Side-chain swaps in a minibinder against a Parasutterella HicB family antitoxin

The binder covered a surface on a HicB family antitoxin from a Parasutterella toxin-antitoxin system. The site took in a short loop, the strand that follows it, the edge of a neighbouring strand and one face of a helix.

Target sequence: MTVNMLRYKGYEGSVDCDFSDNLLTGRVLGVRCGLVYEAQTLIELQKAFHQTVDDYLAYCKNENISPEKPFSGNLNIRLGSERHQALAAYARKHGIKINDVIRSAIDRFVQE

Starting binder, 64 residues: SISPRPLEISYKVMKNSKKGKEIVKEVLALLESGEIKESDLPRPNRPYLEFKGKTYDLSFFFNQ

Predicted structure:
Amino acid sequence: MTVNMLRYKGYEGSVDCDFSDNLLTGRVLGVRCGLVYEAQTLIELQKAFHQTVDDYLAYCKNENISPEKPFSGNLNIRLGSERHQALAAYARKHGIKINDVIRSAIDRFVQE
Amino acid sequence: SISPRPLEISYKVMKNSKKGKEIVKEVLALLESGEIKESDLPRPNRPYLEFKGKTYDLSFFFNQ
């Protein structure tokens, strides 16, 4: 599967063709405020995407809003009672936070 | 449903789509005039607003 995706400052943007209006279109993914961009060429579409992200971040800064990010670092997971207990015991034994144990385990599993 | 805050952000930020910006502008104007309520704003399963014979397509707020 070929995925046409723009990337900028940690955001992703879609790329679509609108044959009815003879335009390229896209939207910023992972934000709830509905941000679309359009252009007649791929070069201009990338510029429109970059500008849209920059404008979003500038608006958030000016309004003291925490910008939404596609990969916030926050997850809800369900470990089950046994894994949760083992995790808590390990963290307690080593004097570290549960969150730090999970981060280390993820780092080892995904092999940086 | 869409709430007013995301609409306001979309309108203020979205400079690279004239059609998208105009749709959001018109929906915001209807909210500010009281002609529609927050409860009338689109939801994922019906991502458009119909008002006085005109359809406002806000589907771009909902895709994942």

Every structure here was computed, and each gain, loss or tie was likewise an estimate, with nothing measured. Each variant was made from the baseline, meaning the top-ranked design at that point, and compared with it. All swaps were in the binder.

1. V13F+N16I+Q64K was predicted to impair binding severely. No reliable complex was modelled. Val13, on the binder's first helix, had nestled among the target's Leu35, Asp55, Tyr56 and Tyr59, where a phenyl ring may not fit. Isoleucine also could not reproduce the hydrogen bond from binder Asn16 to target Thr52. Gln64 had only grazed the target, but the swaps could not be judged separately.

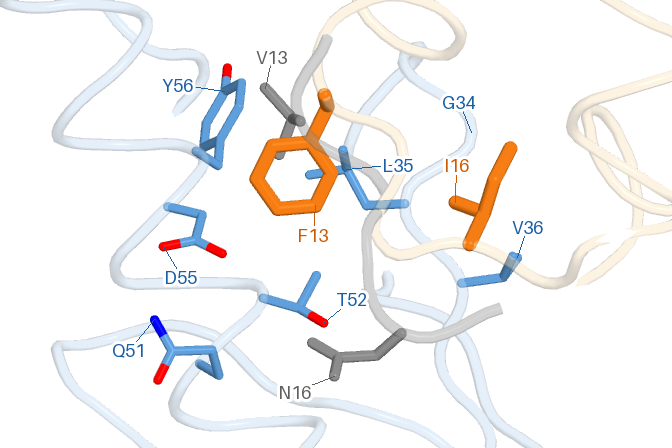
V13F and N16I near target Leu35, Thr52, Asp55 and Tyr56, with old side chains gray, new ones orange and target residues blue. Dashes in these pictures mark polar contacts in a single prediction; the discussion ignores those that don't recur across predictions.

2. I9M+M14Q gave a poorer predicted binder. Met9 kept the contacts Ile9 had made with target Cys33 and Tyr59 but lost Tyr56. In the loop after the first helix, Gln14 hydrogen-bonded to the target's Val36 backbone but gave up Met14's contact with Leu35. The lost hydrophobic packing probably outweighed the new polar bond.

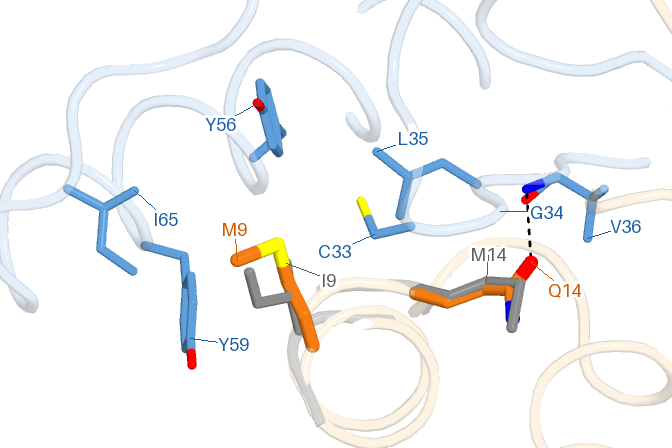
I9M and M14Q with target Cys33, Leu35, Val36, Tyr56 and Tyr59.

3. F61Y alone was expected to hurt badly, and it left no trustworthy pose. Phe61, in the binder's C-terminal loop, had rested against target Cys33 and Gly34. Tyrosine adds only a hydroxyl, so the site may lack either the room or a hydrogen-bonding partner for it.

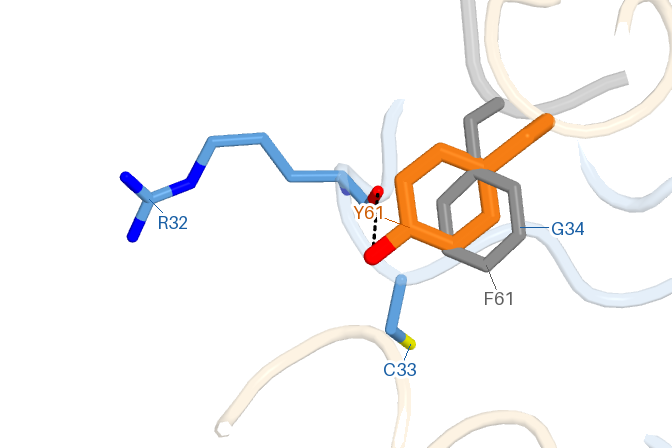
F61Y beside target Arg32, Cys33 and Gly34.

4. K12L+N16D was predicted to be strongly deleterious. The binder could not be placed with confidence. Its Lys12 had leaned on target Tyr59, while Asn16 had touched Tyr37 and Ala48 and paired its backbone with that of Glu38. Aspartate would bring a negative charge into that partly nonpolar spot, a plausible cost, though the shorter Leu12 may also have contributed.

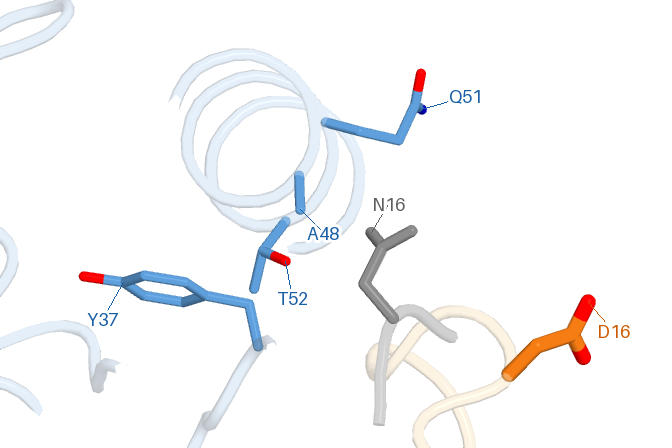
N16D, laid onto the baseline pose, with target Tyr37, Ala48, Gln51 and Thr52.

5. S17Y was expected to reduce affinity. Binder Tyr17 still touched target Val36 and Glu38, but the serine's hydrogen bond to Glu38 was gone. Binder Asn16 also lost its bond to Thr52, and Phe60 its contact with Gly34. The long ring may have nudged the interface out of place, at a cost that a new salt bridge from binder Lys15 to target Asp55 did not cover.

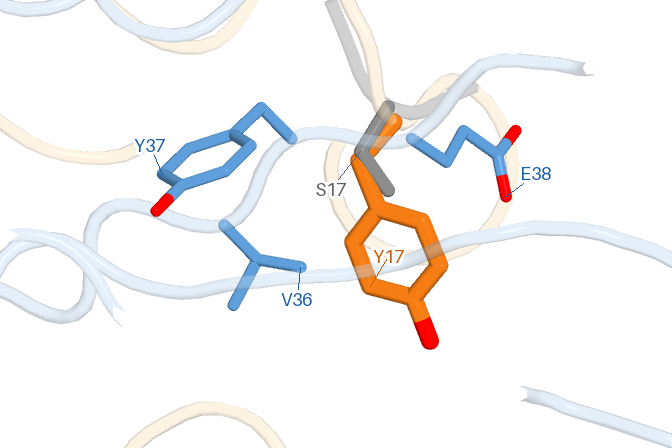
S17Y over target Val36, Tyr37 and Glu38.

6. N16M+F62G+N63Y made a far poorer predicted binder, with no dependable model of the complex. Methionine removed the binder's polar group near target Thr52. Phe62 and Asn63 had only brushed target Arg27, but a flexible glycine could have loosened the loop carrying binder Phe60 and Phe61. The cause remained unresolved.

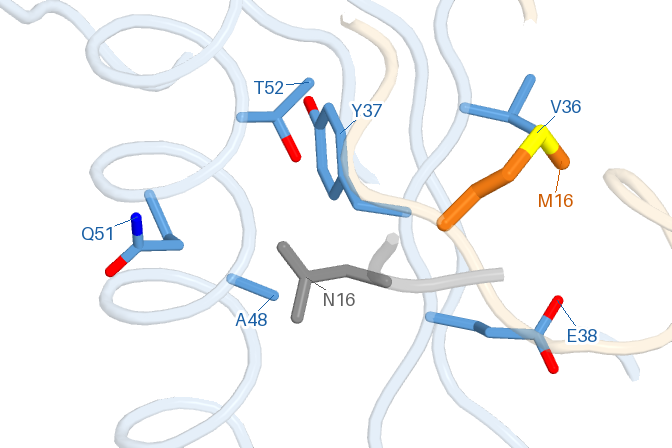
N16M, overlaid on the baseline pose, near target Tyr37, Glu38, Ala48 and Thr52.

7. I9W+M14L was predicted to impair binding sharply, and the pose became uncertain. Both swaps were hydrophobic, so shape was the likelier problem. Tryptophan may have been too large for Ile9's place among target Cys33, Tyr56 and Tyr59, or branched leucine may have fitted Leu35 and Val36 less well than flexible methionine.

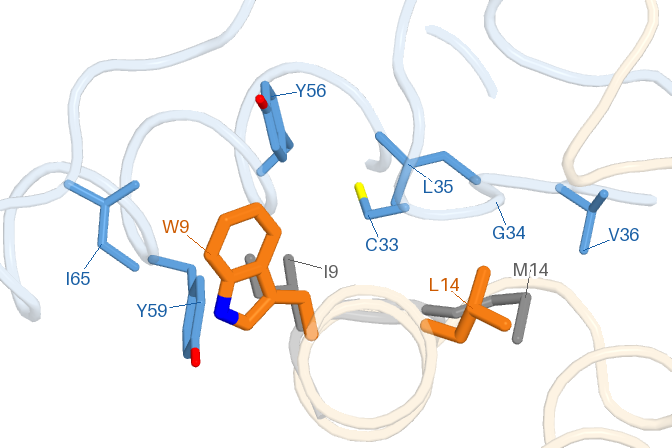
I9W and M14L with target Cys33, Leu35, Val36, Tyr56 and Tyr59.

8. F62Y was expected to hurt. Binder Phe62 had made only glancing contact with target Arg27, whereas Tyr62 formed a hydrogen bond to it through its backbone. No loss of contact accounted for the decline.

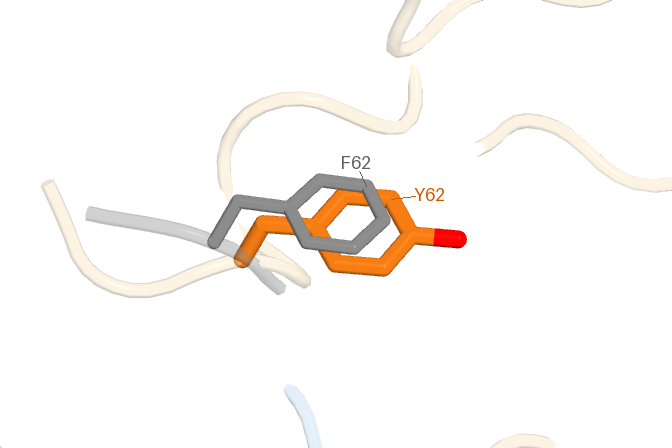
The F62Y swap, with no target residue close enough to be drawn.

9. R5K was predicted to improve binding and became the new baseline. Arg5, early in the first helix, had lain against target Ile65, while Lys5 only skimmed Ile65 and Tyr59. Lysine keeps the charge with a smaller end group, which might suit this edge of the site, but the contacts offered no clear explanation.

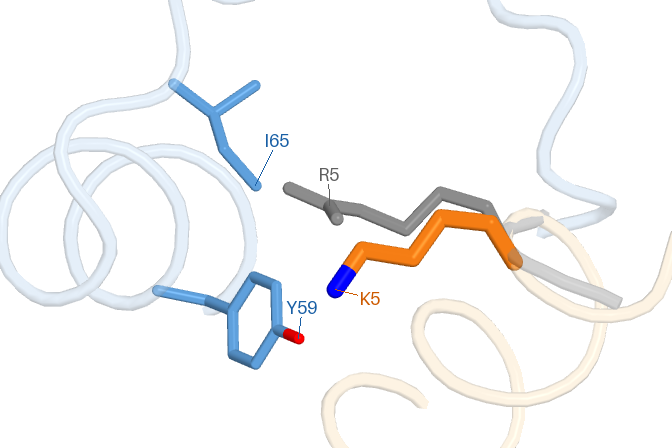
R5K near target Tyr59 and Ile65.

10. V13T+K19L+F60L was expected to reduce affinity greatly. No convincing complex emerged. Threonine put a hydroxyl into Val13's largely hydrophobic niche, and leucine replaced the ring that had covered target Gly34 and Val36. Lys19, on the binder's second helix, had also formed a salt bridge with target Asp21 that leucine could not make. Any of these could have mattered.

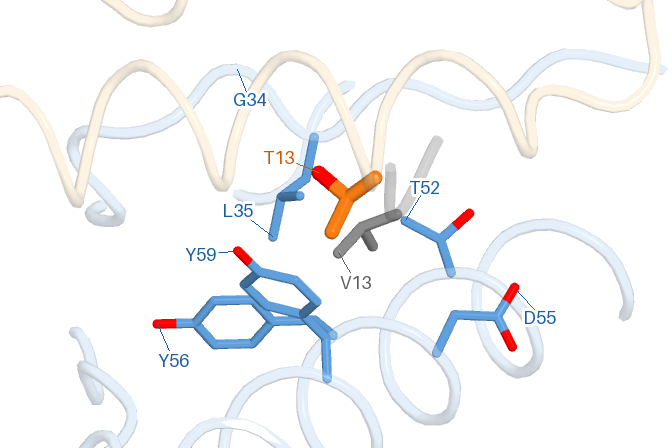
V13T among target Leu35, Asp55, Tyr56 and Tyr59.

11. V13M+K15E+N63G was predicted to be highly deleterious, again without a credible pose. Methionine may have overfilled the space around Val13, and binder Glu15 would have faced a like charge in target Asp55. Asn63 had been marginal, near target Arg27 and Leu29. Phenylalanine, threonine and methionine at position 13 had now all fared badly, though always alongside other swaps.

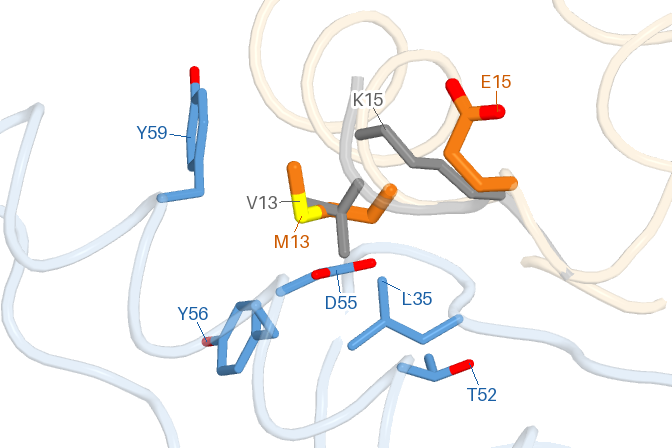
V13M and K15E with target Leu35, Asp55, Tyr56 and Tyr59.

12. On its own, F60Q was expected to hurt severely. The complex could no longer be modelled reliably. Binder Phe60 had lain across target Gly34 and Val36. Glycine's lack of a side chain leaves a surface that a flat ring can cover closely, and polar, flexible glutamine was probably a poor substitute.

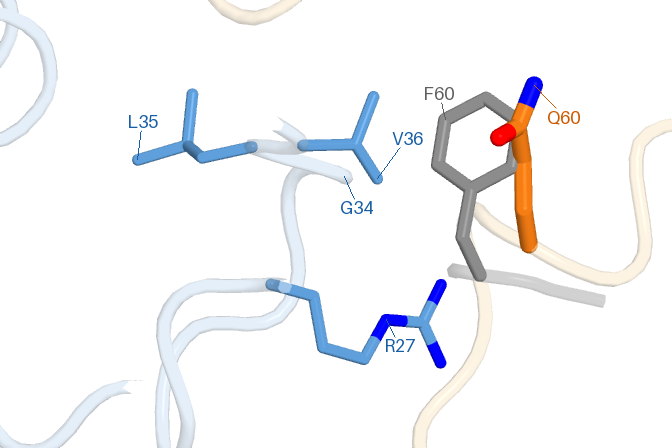
F60Q near target Arg27, Gly34, Leu35 and Val36.

13. P6D+S17H was predicted to enhance affinity, and both swaps were carried forward. Binder Asp6 kept proline's contact with target Cys33 and also reached Arg32, a complementary charge, although no salt bridge was seen. His17 gave up serine's hydrogen bond to Glu38 but spanned Val36, Tyr37 and Glu38, picking up the Tyr37 contact that the larger tyrosine had not made. Either swap could have offset the lost contacts of binder Met14 with Leu35 and Asn16 with Thr52.

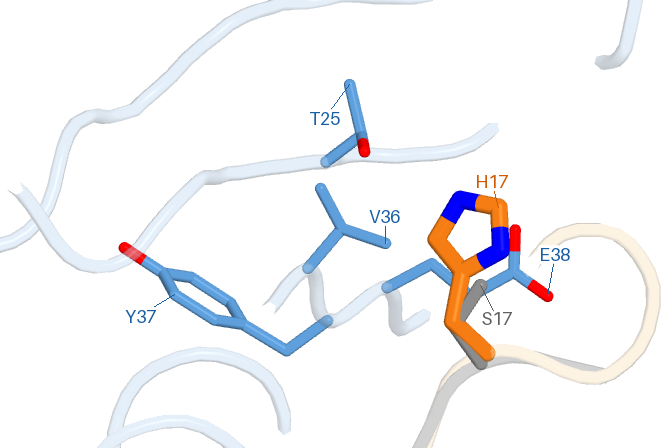
S17H with target Thr25, Val36, Tyr37 and Glu38.

14. D6Q+N63Q+Q64H was predicted to be neutral, so the baseline stayed. Binder Gln6 still touched target Arg32 and Cys33 and added a hydrogen bond to the Arg32 backbone. Gln63 lost the bond Asn63 had by then made to target Arg27, and His64 had no lasting contact. Gains and losses may have cancelled, but a negative charge at position 6 did not appear essential.

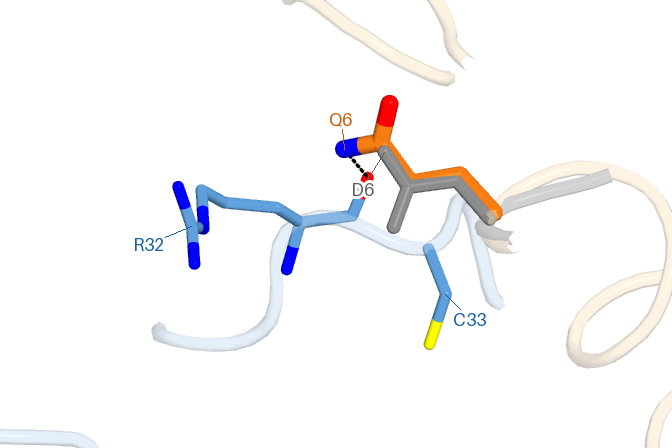
D6Q beside target Arg32 and Cys33.

15. F61Y, now on the updated baseline, gave a much poorer predicted binder. This time a pose was obtained, with binder Tyr61 against target Cys33 and Gly34 just as phenylalanine had been. The contacts therefore did not explain the drop, though a penalty for burying the hydroxyl would fit both tests of this swap.

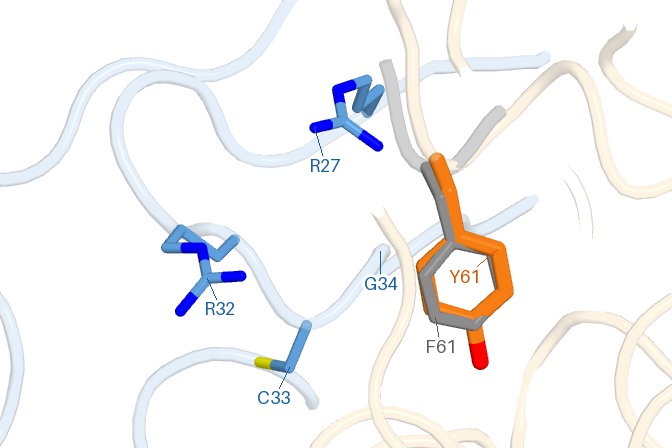
F61Y with target Arg27, Arg32, Cys33 and Gly34.

16. K15N was expected to leave affinity about unchanged and was not kept. The baseline's salt bridge from binder Lys15 to target Asp55 dwindled to a faint contact, while binder Asn16 regained its hydrogen bond to Thr52. Exposed salt bridges compete with water, so this one may have been worth little.

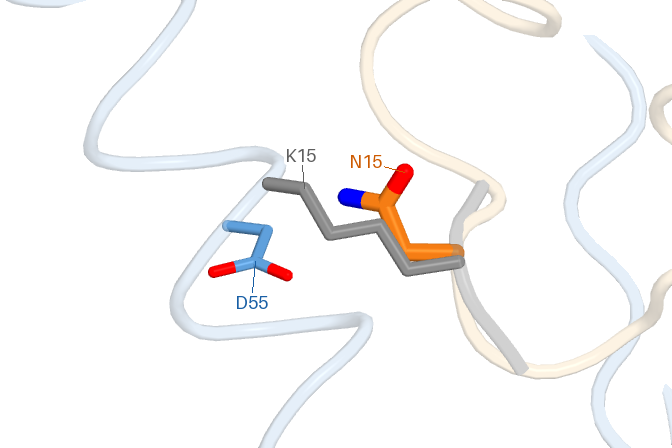
K15N next to target Asp55.

17. K15N+N16Y+N63P was predicted to be beneficial and became the baseline. Binder Asn15 traded the salt bridge for a hydrogen bond to target Asp55. Tyr16 kept the backbone pairing with Glu38 and the contacts with Tyr37 and Ala48, and extended to Gln51. Pro63 lost the bond to Arg27, while Met14 returned to Leu35. Since K15N alone had been neutral, the wider coverage by Tyr16 was an attractive explanation, but proline could also have helped by stiffening the tail.

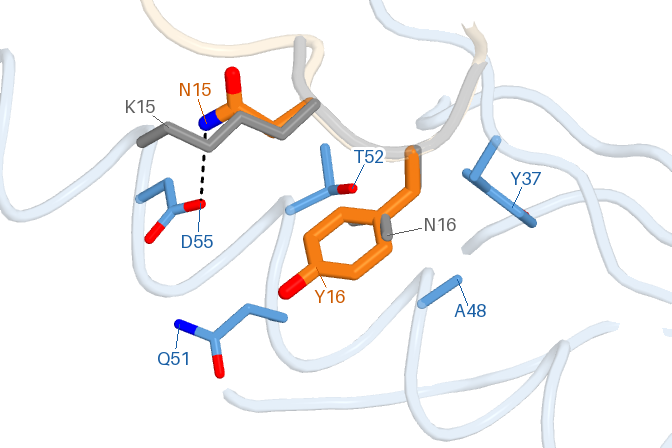
N16Y and K15N with target Tyr37, Ala48, Gln51, Thr52 and Asp55.

18. S1T+F61M was predicted to impair binding, and the baseline stood. Neither serine nor threonine at the binder's N-terminus held on to the target. Met61 kept target Gly34 but lost Cys33, and binder Phe60 and Met14 slipped off Gly34 and Leu35 respectively. Losing the ring at position 61 was the more likely cause.

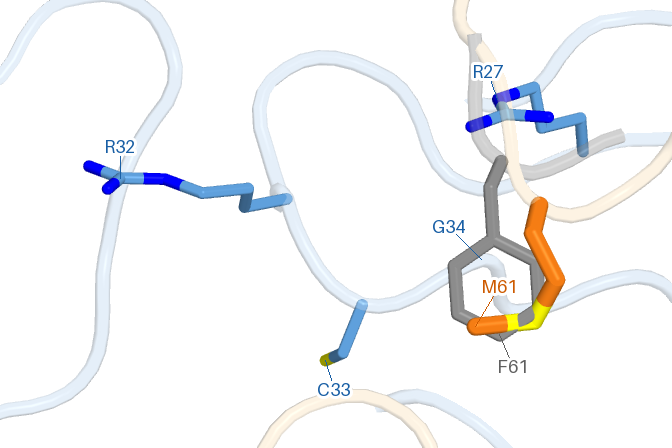
F61M near target Arg27, Arg32, Cys33 and Gly34.

The best design overall was variant 17, carrying R5K+P6D+K15N+N16Y+S17H+N63P. It was a far better predicted binder than the start, with a confidently modelled interface.

Final sequence: SISPKDLEISYKVMNYHKKGKEIVKEVLALLESGEIKESDLPRPNRPYLEFKGKTYDLSFFFPQ

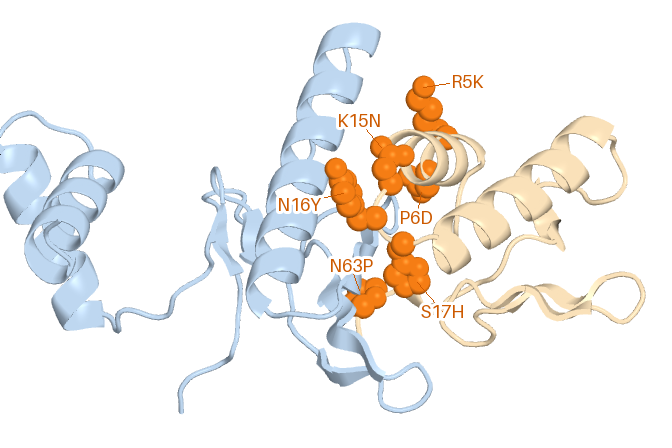
The final complex, with the target pale blue, the binder pale orange and the side chains that differ from the start as orange spheres.

The predictions favored a closely fitted hydrophobic centre. Binder Ile9, Val13 and Met14 covered the target's Cys33, Leu35, Val36, Tyr56 and Tyr59, and every variant that altered them did worse, though none did so in isolation. The firmest evidence was for phenylalanine at binder positions 60 and 61, over target Cys33, Gly34 and Val36.

Around that centre, the models favored tyrosine at binder position 16, with its backbone paired to target Glu38, and a compact histidine ring at 17, both adopted along with other swaps. They preferred lysine to arginine at 5, and accepted aspartate or glutamine at 6 and lysine or asparagine at 15.

They argued against glutamine at 60, tyrosine at 17, 61 or 62 and, less directly, methionine at 61, extra bulk at 9 or 13 and acidic side chains at 15 or 16. Throughout, a new hydrogen bond or salt bridge was no guarantee of better predicted binding.